The target is a T9SS type A sorting domain-containing protein from a Chitinophagaceae bacterium.

Target sequence: MFGDAVLWQVYPNPSPGKFNLIYQLNSGEKLIASLYDAKGSLVKEYRISANGFLQKLNIDVSANNYASGMYLLKVNAAGNQQSFKMYKQ

Starting nanobody, numbered sequentially along its chain: QVQLVESGGGLVQAGGSLRLACIASGRTSSINLMAWFRQAPGKEREFVAAILLSSGVAYYGESVKGRFTISRDNAKNTVYLQMNRLKPEDTAVYFCAAEDPDYDSYYGGDIYFFWGQGTQVTVSS

This is the structural model for those sequences.
């Protein structure tokens, strides 16, 4: 599997606040996932060094201090970028 | 608890085809990622293919890309592996696997928690 952004997926969506990003990149490739709330503020950031296999990142905003509503996940890796609208119920 | 049962393995000549099936039962409602792995004697377990049940998006290992197709029938709780143009090096026990929705690989963990017992595929030259 290659760093093809079309194969990156987020599930479940909507959710109560737990989301999974599934991705596959060549070993050693860097992925940066940045999570923004509806106000545009950065909430969480993940920096991953890929292992070459299909991988899954849990994104957890289920705690009550994270508002319900829309979040934007910006994913950058291997010269690709993709954004996902995620909806916390 | 999730149980996975594979079927469809057997003996086939090189160039032939087989279709494996994996039936999931039990608490399957939160599972969205299922996969096939294989293991030949003396070798490490190898990723073959995976599918997201909700979208049908599929992922393939490099050695099988273009020859194998993973698919699902959600009404039957079944995932299939269509294996075409089989080669002797495809000989292995094939295992069905499913994610634990709460685990991730960020800290190096294995995302596949539920495993079947495997089905033997033998490709003769």
């Amino acid at each position: 599997m290659f760093g093809d952004a079309v194969l990156w997926q987020v599930y479940p969506n909507p959710s109560p606040g737990k989301f999974n990003l599934i991705y596959q990149l060549n070993s050693g490739e860097k992925l940066i996932a940045s999570l923004y709330d509806a106000k545009g503020s950065l909430v969480k950031e993940y920096r991953i060094s890929a292992n070459g296999f299909l991988q899954k990142l849990n994104i957890d905003v289920s705690a009550n201090n994270y508002a319900s509503g829309m979040y934007l996940l910006k994913v950058n890796a291997a010269g690709n970028q993709q954004s996902f609208k995620m909806y916390k119920q | 608890q999730v149980q996975l049962v594979e079927s469809g393995g057997g003996l086939v000549q090189a160039g032939g085809s087989l279709r494996l099936a994996c039936i999931a039962s039990g608490r399957t409602s939160s599972i969205n990622l299922m996969a096939w792995f294989r293991q030949a004697p003396g070798k490490e377990r190898e990723f073959v293919a995976a599918i997201l049940l909700s979208s049908g998006v599929a992922y393939y290992g490099e050695s099988v890309k273009g020859r194998f197709t993973i698919s699902r029938d959600n009404a039957k709780n079944t995932v299939y592996l269509q294996m075409n143009r089989l080669k002797p090096e495809d000989t292995a026990v094939y295992f069905c696997a499913a994610e634990d929705p709460d685990y991730d690989s960020y800290y190096g963990g294995d995302i596949y928690f539920f495993w079947g017992q495997g089905t033997q595929v033998t490709v003769s030259s």

All structures and binding effects here are computed estimates, untested by experiment.

Is the variant with L to I at position 33, L to Y at 52 and S to T at 105 a predicted improvement over the starting binder?

No, it's a step backward, with no reliable placement on the target. Originally, binder L33 (CDR1) and L52 (CDR2) pack against target I22, L52 also meets Q9 and Y11, and binder S105 (CDR3) hydrogen-bonds to the backbone of target K56. The new shapes may fit these sites poorly.

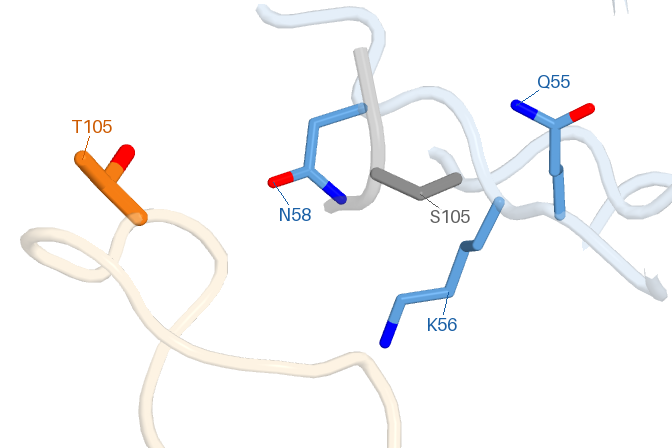
S to T at position 105, with the old side chain gray, the new one orange and target Q55, K56 and N58 blue. Each close-up shows one of several predicted models, with close polar atoms joined by dashes; the text goes by what most predictions agree on, which may be fewer bonds.

Are D to Q at position 100, P to M at 101 and D to A at 102 expected to make the binder stickier?

No, less sticky, and the modeled complex becomes uncertain. Beforehand, the backbone of binder D100 hydrogen-bonds to target K56, while the other two CDR3 residues only graze the surface. Losing proline's rigidity might unsettle the loop.

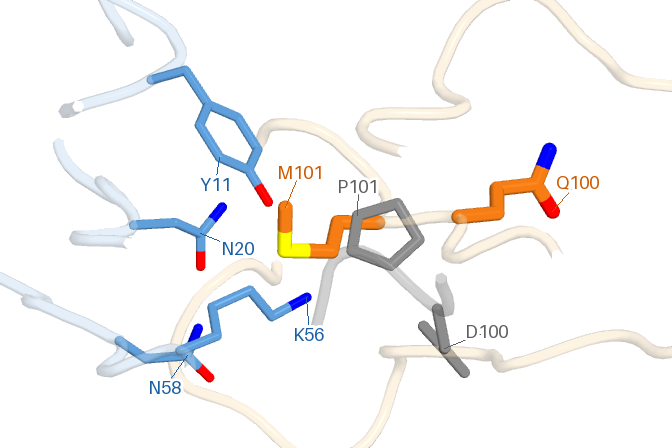
P to M at position 101 and D to Q at 100, beside target N20, K56 and N58.

Do Y to E at position 59, Y to N at 103 and D to S at 104 weaken predicted binding?

Yes, it's weaker, and no dependable binding arrangement emerges. Binder Y59 (CDR2) normally lies against target L7 and L54, greasy neighbors that probably suit a charged glutamate poorly. In CDR3, Y103 and D104 hydrogen-bond to target K56 and N58 respectively, so any of the swaps could contribute.

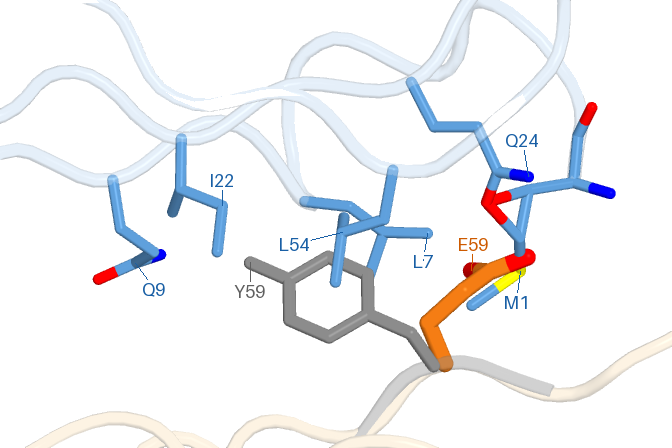
Y to E at position 59, near target L7, I22 and L54.

In the model, are E to T at position 99 and D to Y at 104 harmful or helpful to the complex?

Harmful, leaving the binder's placement unresolved. In CDR3, E99 forms a salt bridge with target K56 and a hydrogen bond with Y11; short, neutral threonine cannot supply that charge. Binder D104 sits against target L57 and N58, where tyrosine may be too bulky.

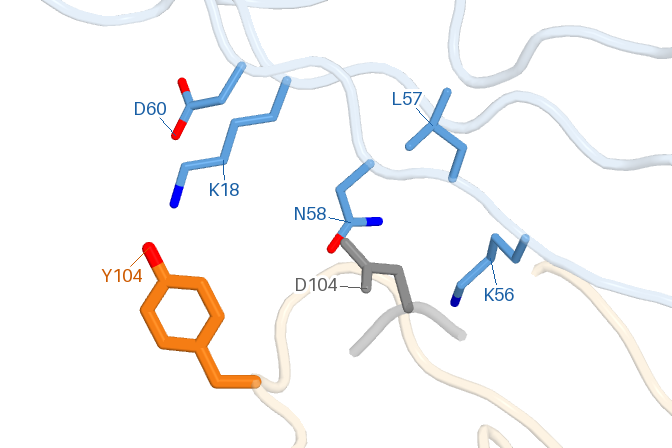
D to Y at position 104, near target L57, N58 and D60.

If built, would the variant with N to Y at position 32 and S to Y at 55 beat the starting design at binding?

Most likely yes, by a wide predicted margin, and it becomes the best design so far. In CDR1, N32 touches only target Y11, whereas Y32 also covers P12. In CDR2, S55 has no lasting contact, whereas Y55 packs against target Q9 and hydrogen-bonds to the V10 backbone. The larger rings plausibly bury surface that the small residues cannot reach.

The binder also shifts. Its framework F47 meets target L54, its G109 pairs backbones with K56, and its D110 bonds to N51, while its L52, V57 and D104 each give up some packing.

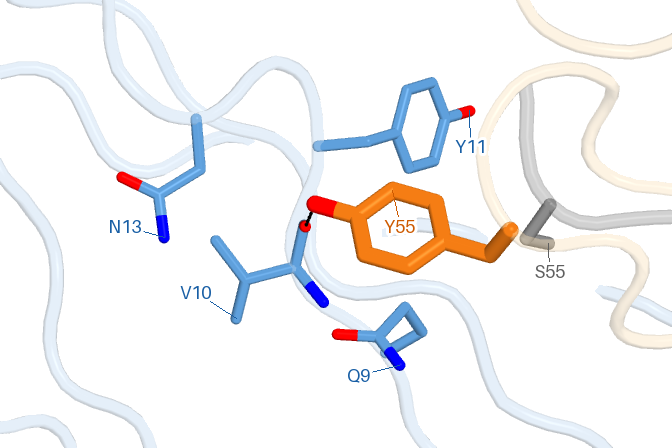
S to Y at position 55, beside target Q9, V10 and Y11.

Could D to Q at position 104, Y to T at 107 and I to V at 111 boost predicted affinity?

No, these CDR3 swaps likely reduce it. Binder Q104 gains packing against target N58, and position 107 stays marginal. Binder V111 keeps isoleucine's contacts with target L54, Q55 and K56 but misses I22, suggesting a cost to shortening this hydrophobic side chain.

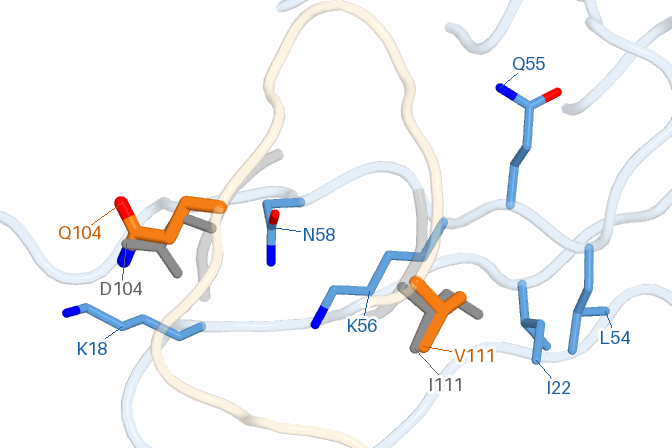
I to V at position 111 and D to Q at 104, with target I22, L54, K56 and N58.

Is the variant with V to I at position 57, D to E at 104 and Y to G at 112 an improvement over the best design so far?

Yes, a predicted improvement, and all three swaps carry forward. In CDR2, V57 only brushes target L7 and Q9, while the longer I57 packs against both, a plausible source of the gain. In CDR3, position 104 stays peripheral and 112 has no stable contact either way. Binder G108 gains a backbone hydrogen bond to target Q55, while binder D110 loses its bond to N51.

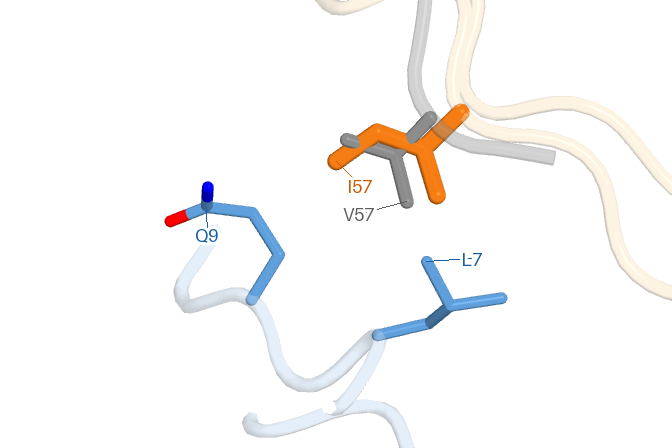
V to I at position 57, beside target L7 and Q9.

Are Y to N at position 32 and Y to S at 55 expected to make the binder stickier?

No, far less sticky. Restoring the original residues removes packing against target P12 and Q9 and the bond to the V10 backbone. New CDR3 backbone bonds to target K56 and N58 apparently cannot compensate, which supports the value of the tyrosine pair.

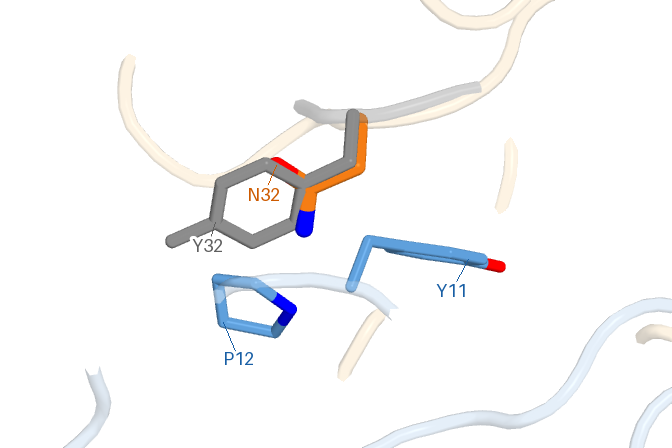
Y to N at position 32, beside target Y11 and P12.

Do Y to M at position 32, A to Y at 50 and E to Q at 99 weaken predicted binding?

Yes, greatly, and the variant cannot be placed with confidence. Methionine removes the ring lying on target Y11 and P12, and glutamine removes the charge paired with target K56. Binder A50 (CDR2) just reaches target L54, so tyrosine there may cause crowding.

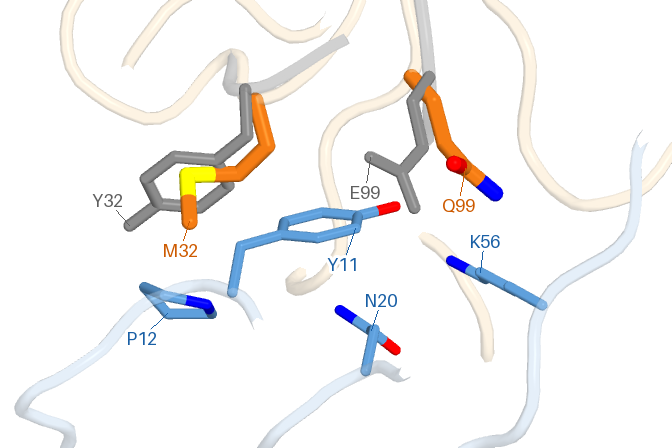
Y to M at position 32 and E to Q at 99, with target Y11, P12 and K56.

Are Y to S at position 55 and Y to E at 106 harmful or helpful to the modeled complex?

Harmful. Binder S55 loses tyrosine's hold on target Q9 and V10, and binder G108 loses its bond to Q55. Position 106 in CDR3 makes no lasting contact before or after, making the swap at 55 the likelier cause.

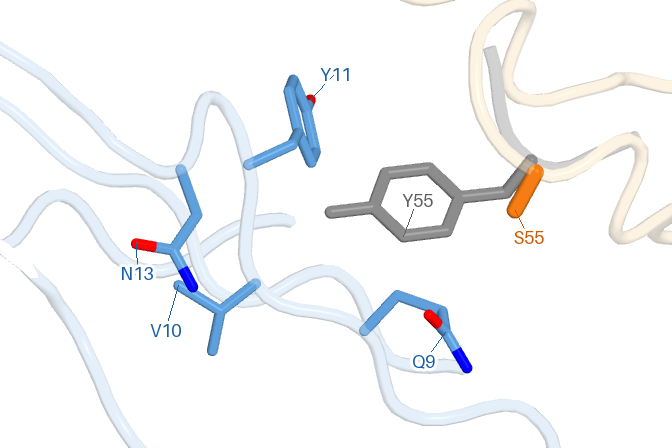
Y to S at position 55, beside target Q9, V10 and Y11.

If built, would the variant with Y to W at position 59, E to L at 99 and S to H at 105 beat the best design so far?

Probably not; it is predicted to fall far short, with no trustworthy fit. Leucine cannot reproduce binder E99's polar bonds to target Y11 and K56. Tryptophan stays aromatic but may miss binder Y59's bond to the target L7 backbone. Binder S105 only skims target N58 beforehand.

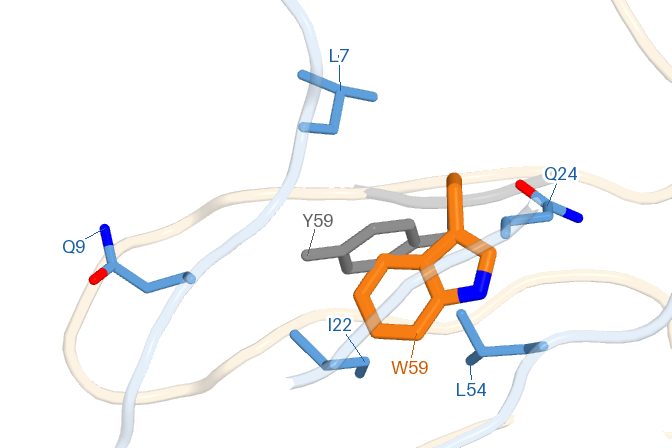
Y to W at position 59, near target L7, I22 and L54.

Could Y to M at position 59, Y to S at 103 and Y to H at 106 boost predicted affinity?

No, they likely reduce it sharply. Binder M59 still touches target L7 and I22 but loses L54 and the bond to L7's backbone. Binder S103 gains hydrogen bonds to target K56, and H106 makes only glancing contacts. Hydrophobic character alone seems insufficient at 59.

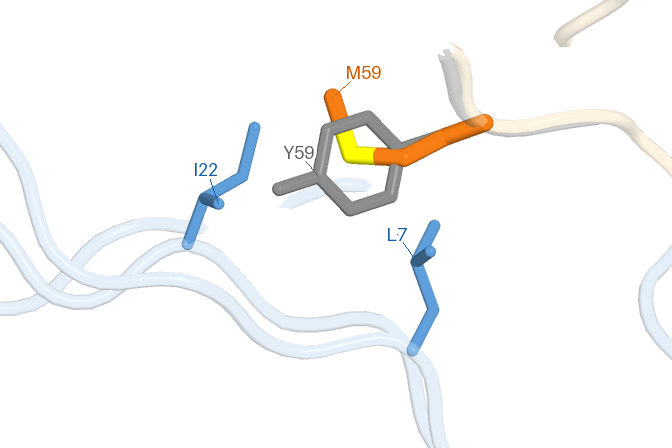
Y to M at position 59, beside target L7 and I22.

Is the variant with Y to S at position 55, I to V at 57 and Y to T at 103 a predicted improvement?

No, it's a step backward. Binder S55 loses the bond to target V10 and scarcely reaches Q9, while binder V57 lets go of L7. Binder T103 adds a backbone bond to target K56, but this and other CDR3 gains seem unable to offset the thinner CDR2 contact.

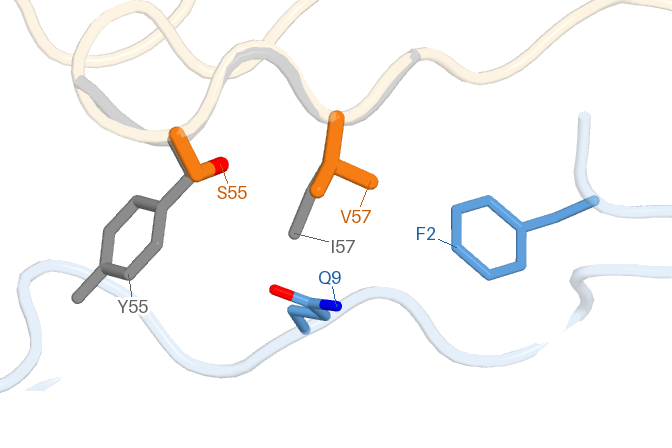
Y to S at position 55 and I to V at 57, with target F2 and Q9.

Are Y to K at position 59, S to I at 105 and G to A at 109 expected to make the binder stickier?

No, much less sticky. The binder shifts, and its K59 lies against target F2 and W8, leaving tyrosine's site on L7, I22 and L54. In CDR3, I105 packs against target N58, and A109 keeps the backbone pairing with K56. A charge at 59 probably suits the original hydrophobic patch poorly.

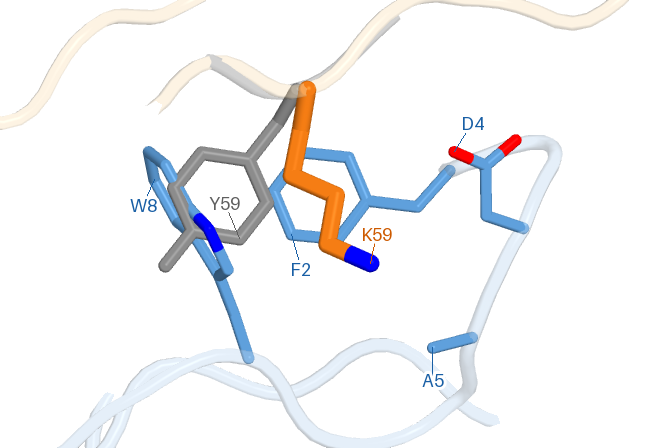
Y to K at position 59, near target F2, D4 and W8.

Do A to T at position 58, Y to V at 103 and Y to E at 106 weaken predicted binding?

No, it is about unchanged, and the swaps are not kept. Position 58 (CDR2) loses a faint touch on target L7, binder V103 gains a backbone bond to K56, and binder E106 grazes Y46. Elsewhere, new packing against target W8 may balance losses at L7, Q9 and I22. Tolerance of E106 here also points to S55 as the problem when those two appear together.

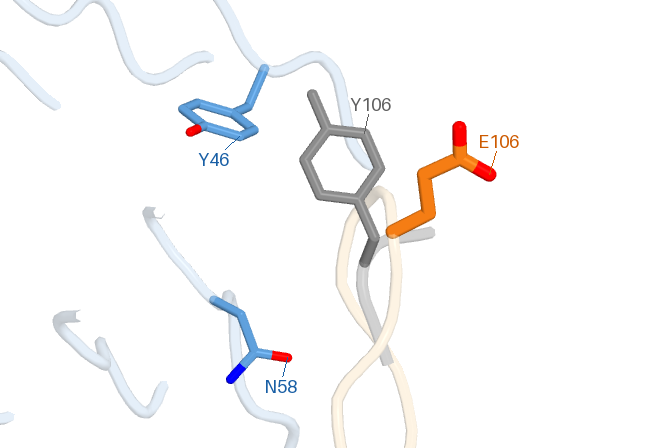
Y to E at position 106, near target Y46 and N58.

Are Y to N at position 59 and D to V at 110 harmful or helpful to the modeled complex?

Very harmful. Binder N59 touches target L7 and bonds to Q24, but gives up I22, L54 and the L7 backbone bond, probably a poor trade. In CDR3, V110 loses only slight contacts with target N51 and K56. Binder E62 also ends up near target D4, where like charges may repel.

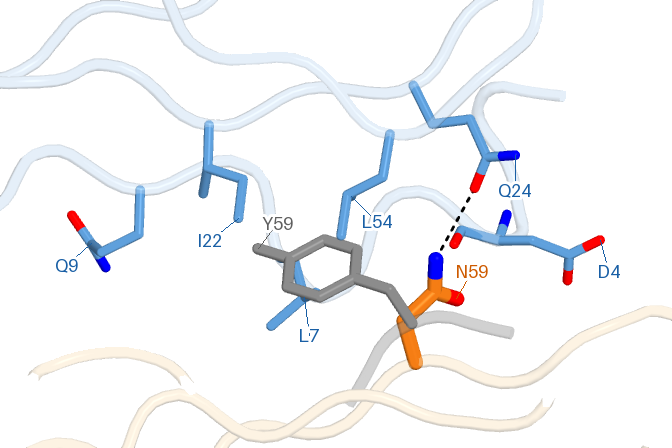
Y to N at position 59, near target L7, I22, Q24 and L54.

If built, would the variant with L to F at position 33, L to I at 52 and S to K at 105 beat the best design so far?

Probably not; predicted binding is far poorer, with no well-defined complex. Binder L33 normally rests on target I22, and L52 on target Q9 and Y11, so added bulk or altered branching may spoil the fit. Lysine also brings charge to a position bordering target N58, and these effects cannot be separated.

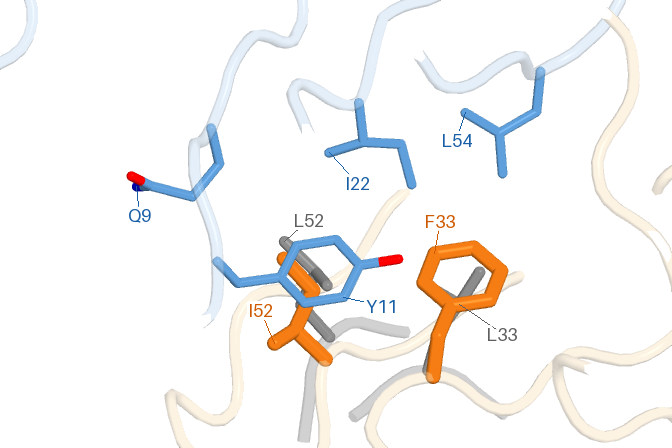
L to I at position 52 and L to F at 33, with target Q9, Y11 and I22.

Could Y to R at position 106 and I to A at 111 boost predicted affinity?

No, they likely cut it steeply. Binder R106 merely skims target Y46 and I48, while A111 loses all of isoleucine's packing against target L54, Q55 and K56. The binder shifts and sheds CDR2 contacts too, suggesting that I111 helps steady the whole interface.

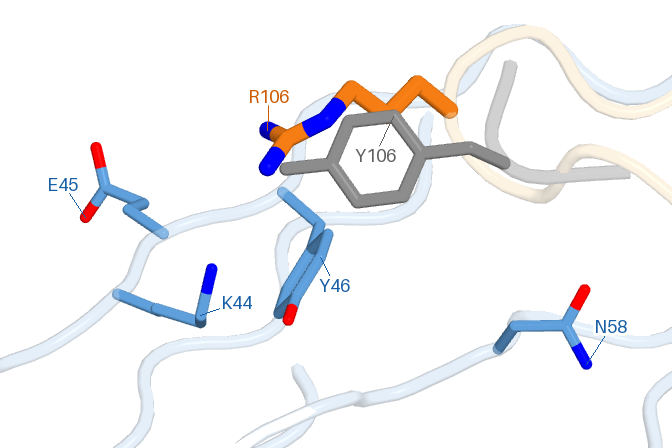
Y to R at position 106, near target E45, Y46 and N58.

The best design overall carries N to Y at position 32, S to Y at 55, V to I at 57, D to E at 104 and Y to G at 112. Its interface is modeled with confidence, and it is predicted to bind far better than the start.

Final sequence: QVQLVESGGGLVQAGGSLRLACIASGRTSSIYLMAWFRQAPGKEREFVAAILLSYGIAYYGESVKGRFTISRDNAKNTVYLQMNRLKPEDTAVYFCAAEDPDYESYYGGDIGFFWGQGTQVTVSS

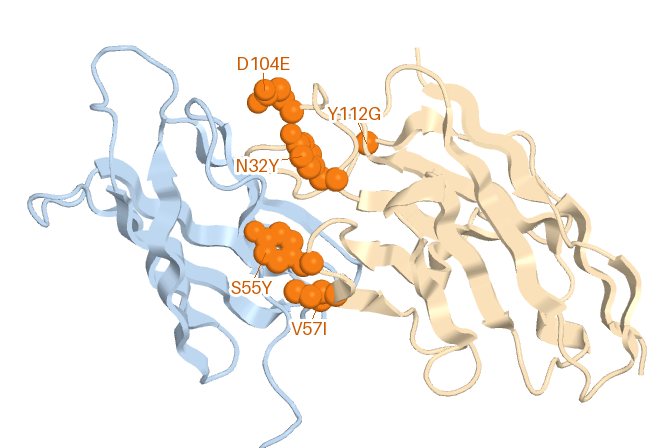
The final complex, with the target pale blue, the binder pale orange and side chains that differ from the start as orange spheres.

The predictions favor a binder that covers the target from L7 to P12 with aromatic and hydrophobic side chains. Tyrosines at binder positions 32 and 55 together give the largest gain, reaching target Y11 and P12 on one side and Q9 and V10 on the other. Isoleucine at 57 appears to extend that coverage to target L7, and the leucines at 33 and 52 seem worth keeping.

Around target I22, L54 and K56, the predictions favor tyrosine at binder position 59 for packing plus a bond to the target L7 backbone, glutamate at 99 to pair with target K56, and isoleucine at 111 for hydrophobic bulk. Binder F47 adds packing, and G108 and G109 add backbone bonds. Binder positions 103, 104, 106 and 112 look more forgiving.

The swaps to avoid are those that shrink binder residues 55 or 111, neutralize 99 or replace Y59. Every variant doing so is predicted to bind worse, although each carries other swaps too, so the role of any single position remains an inference.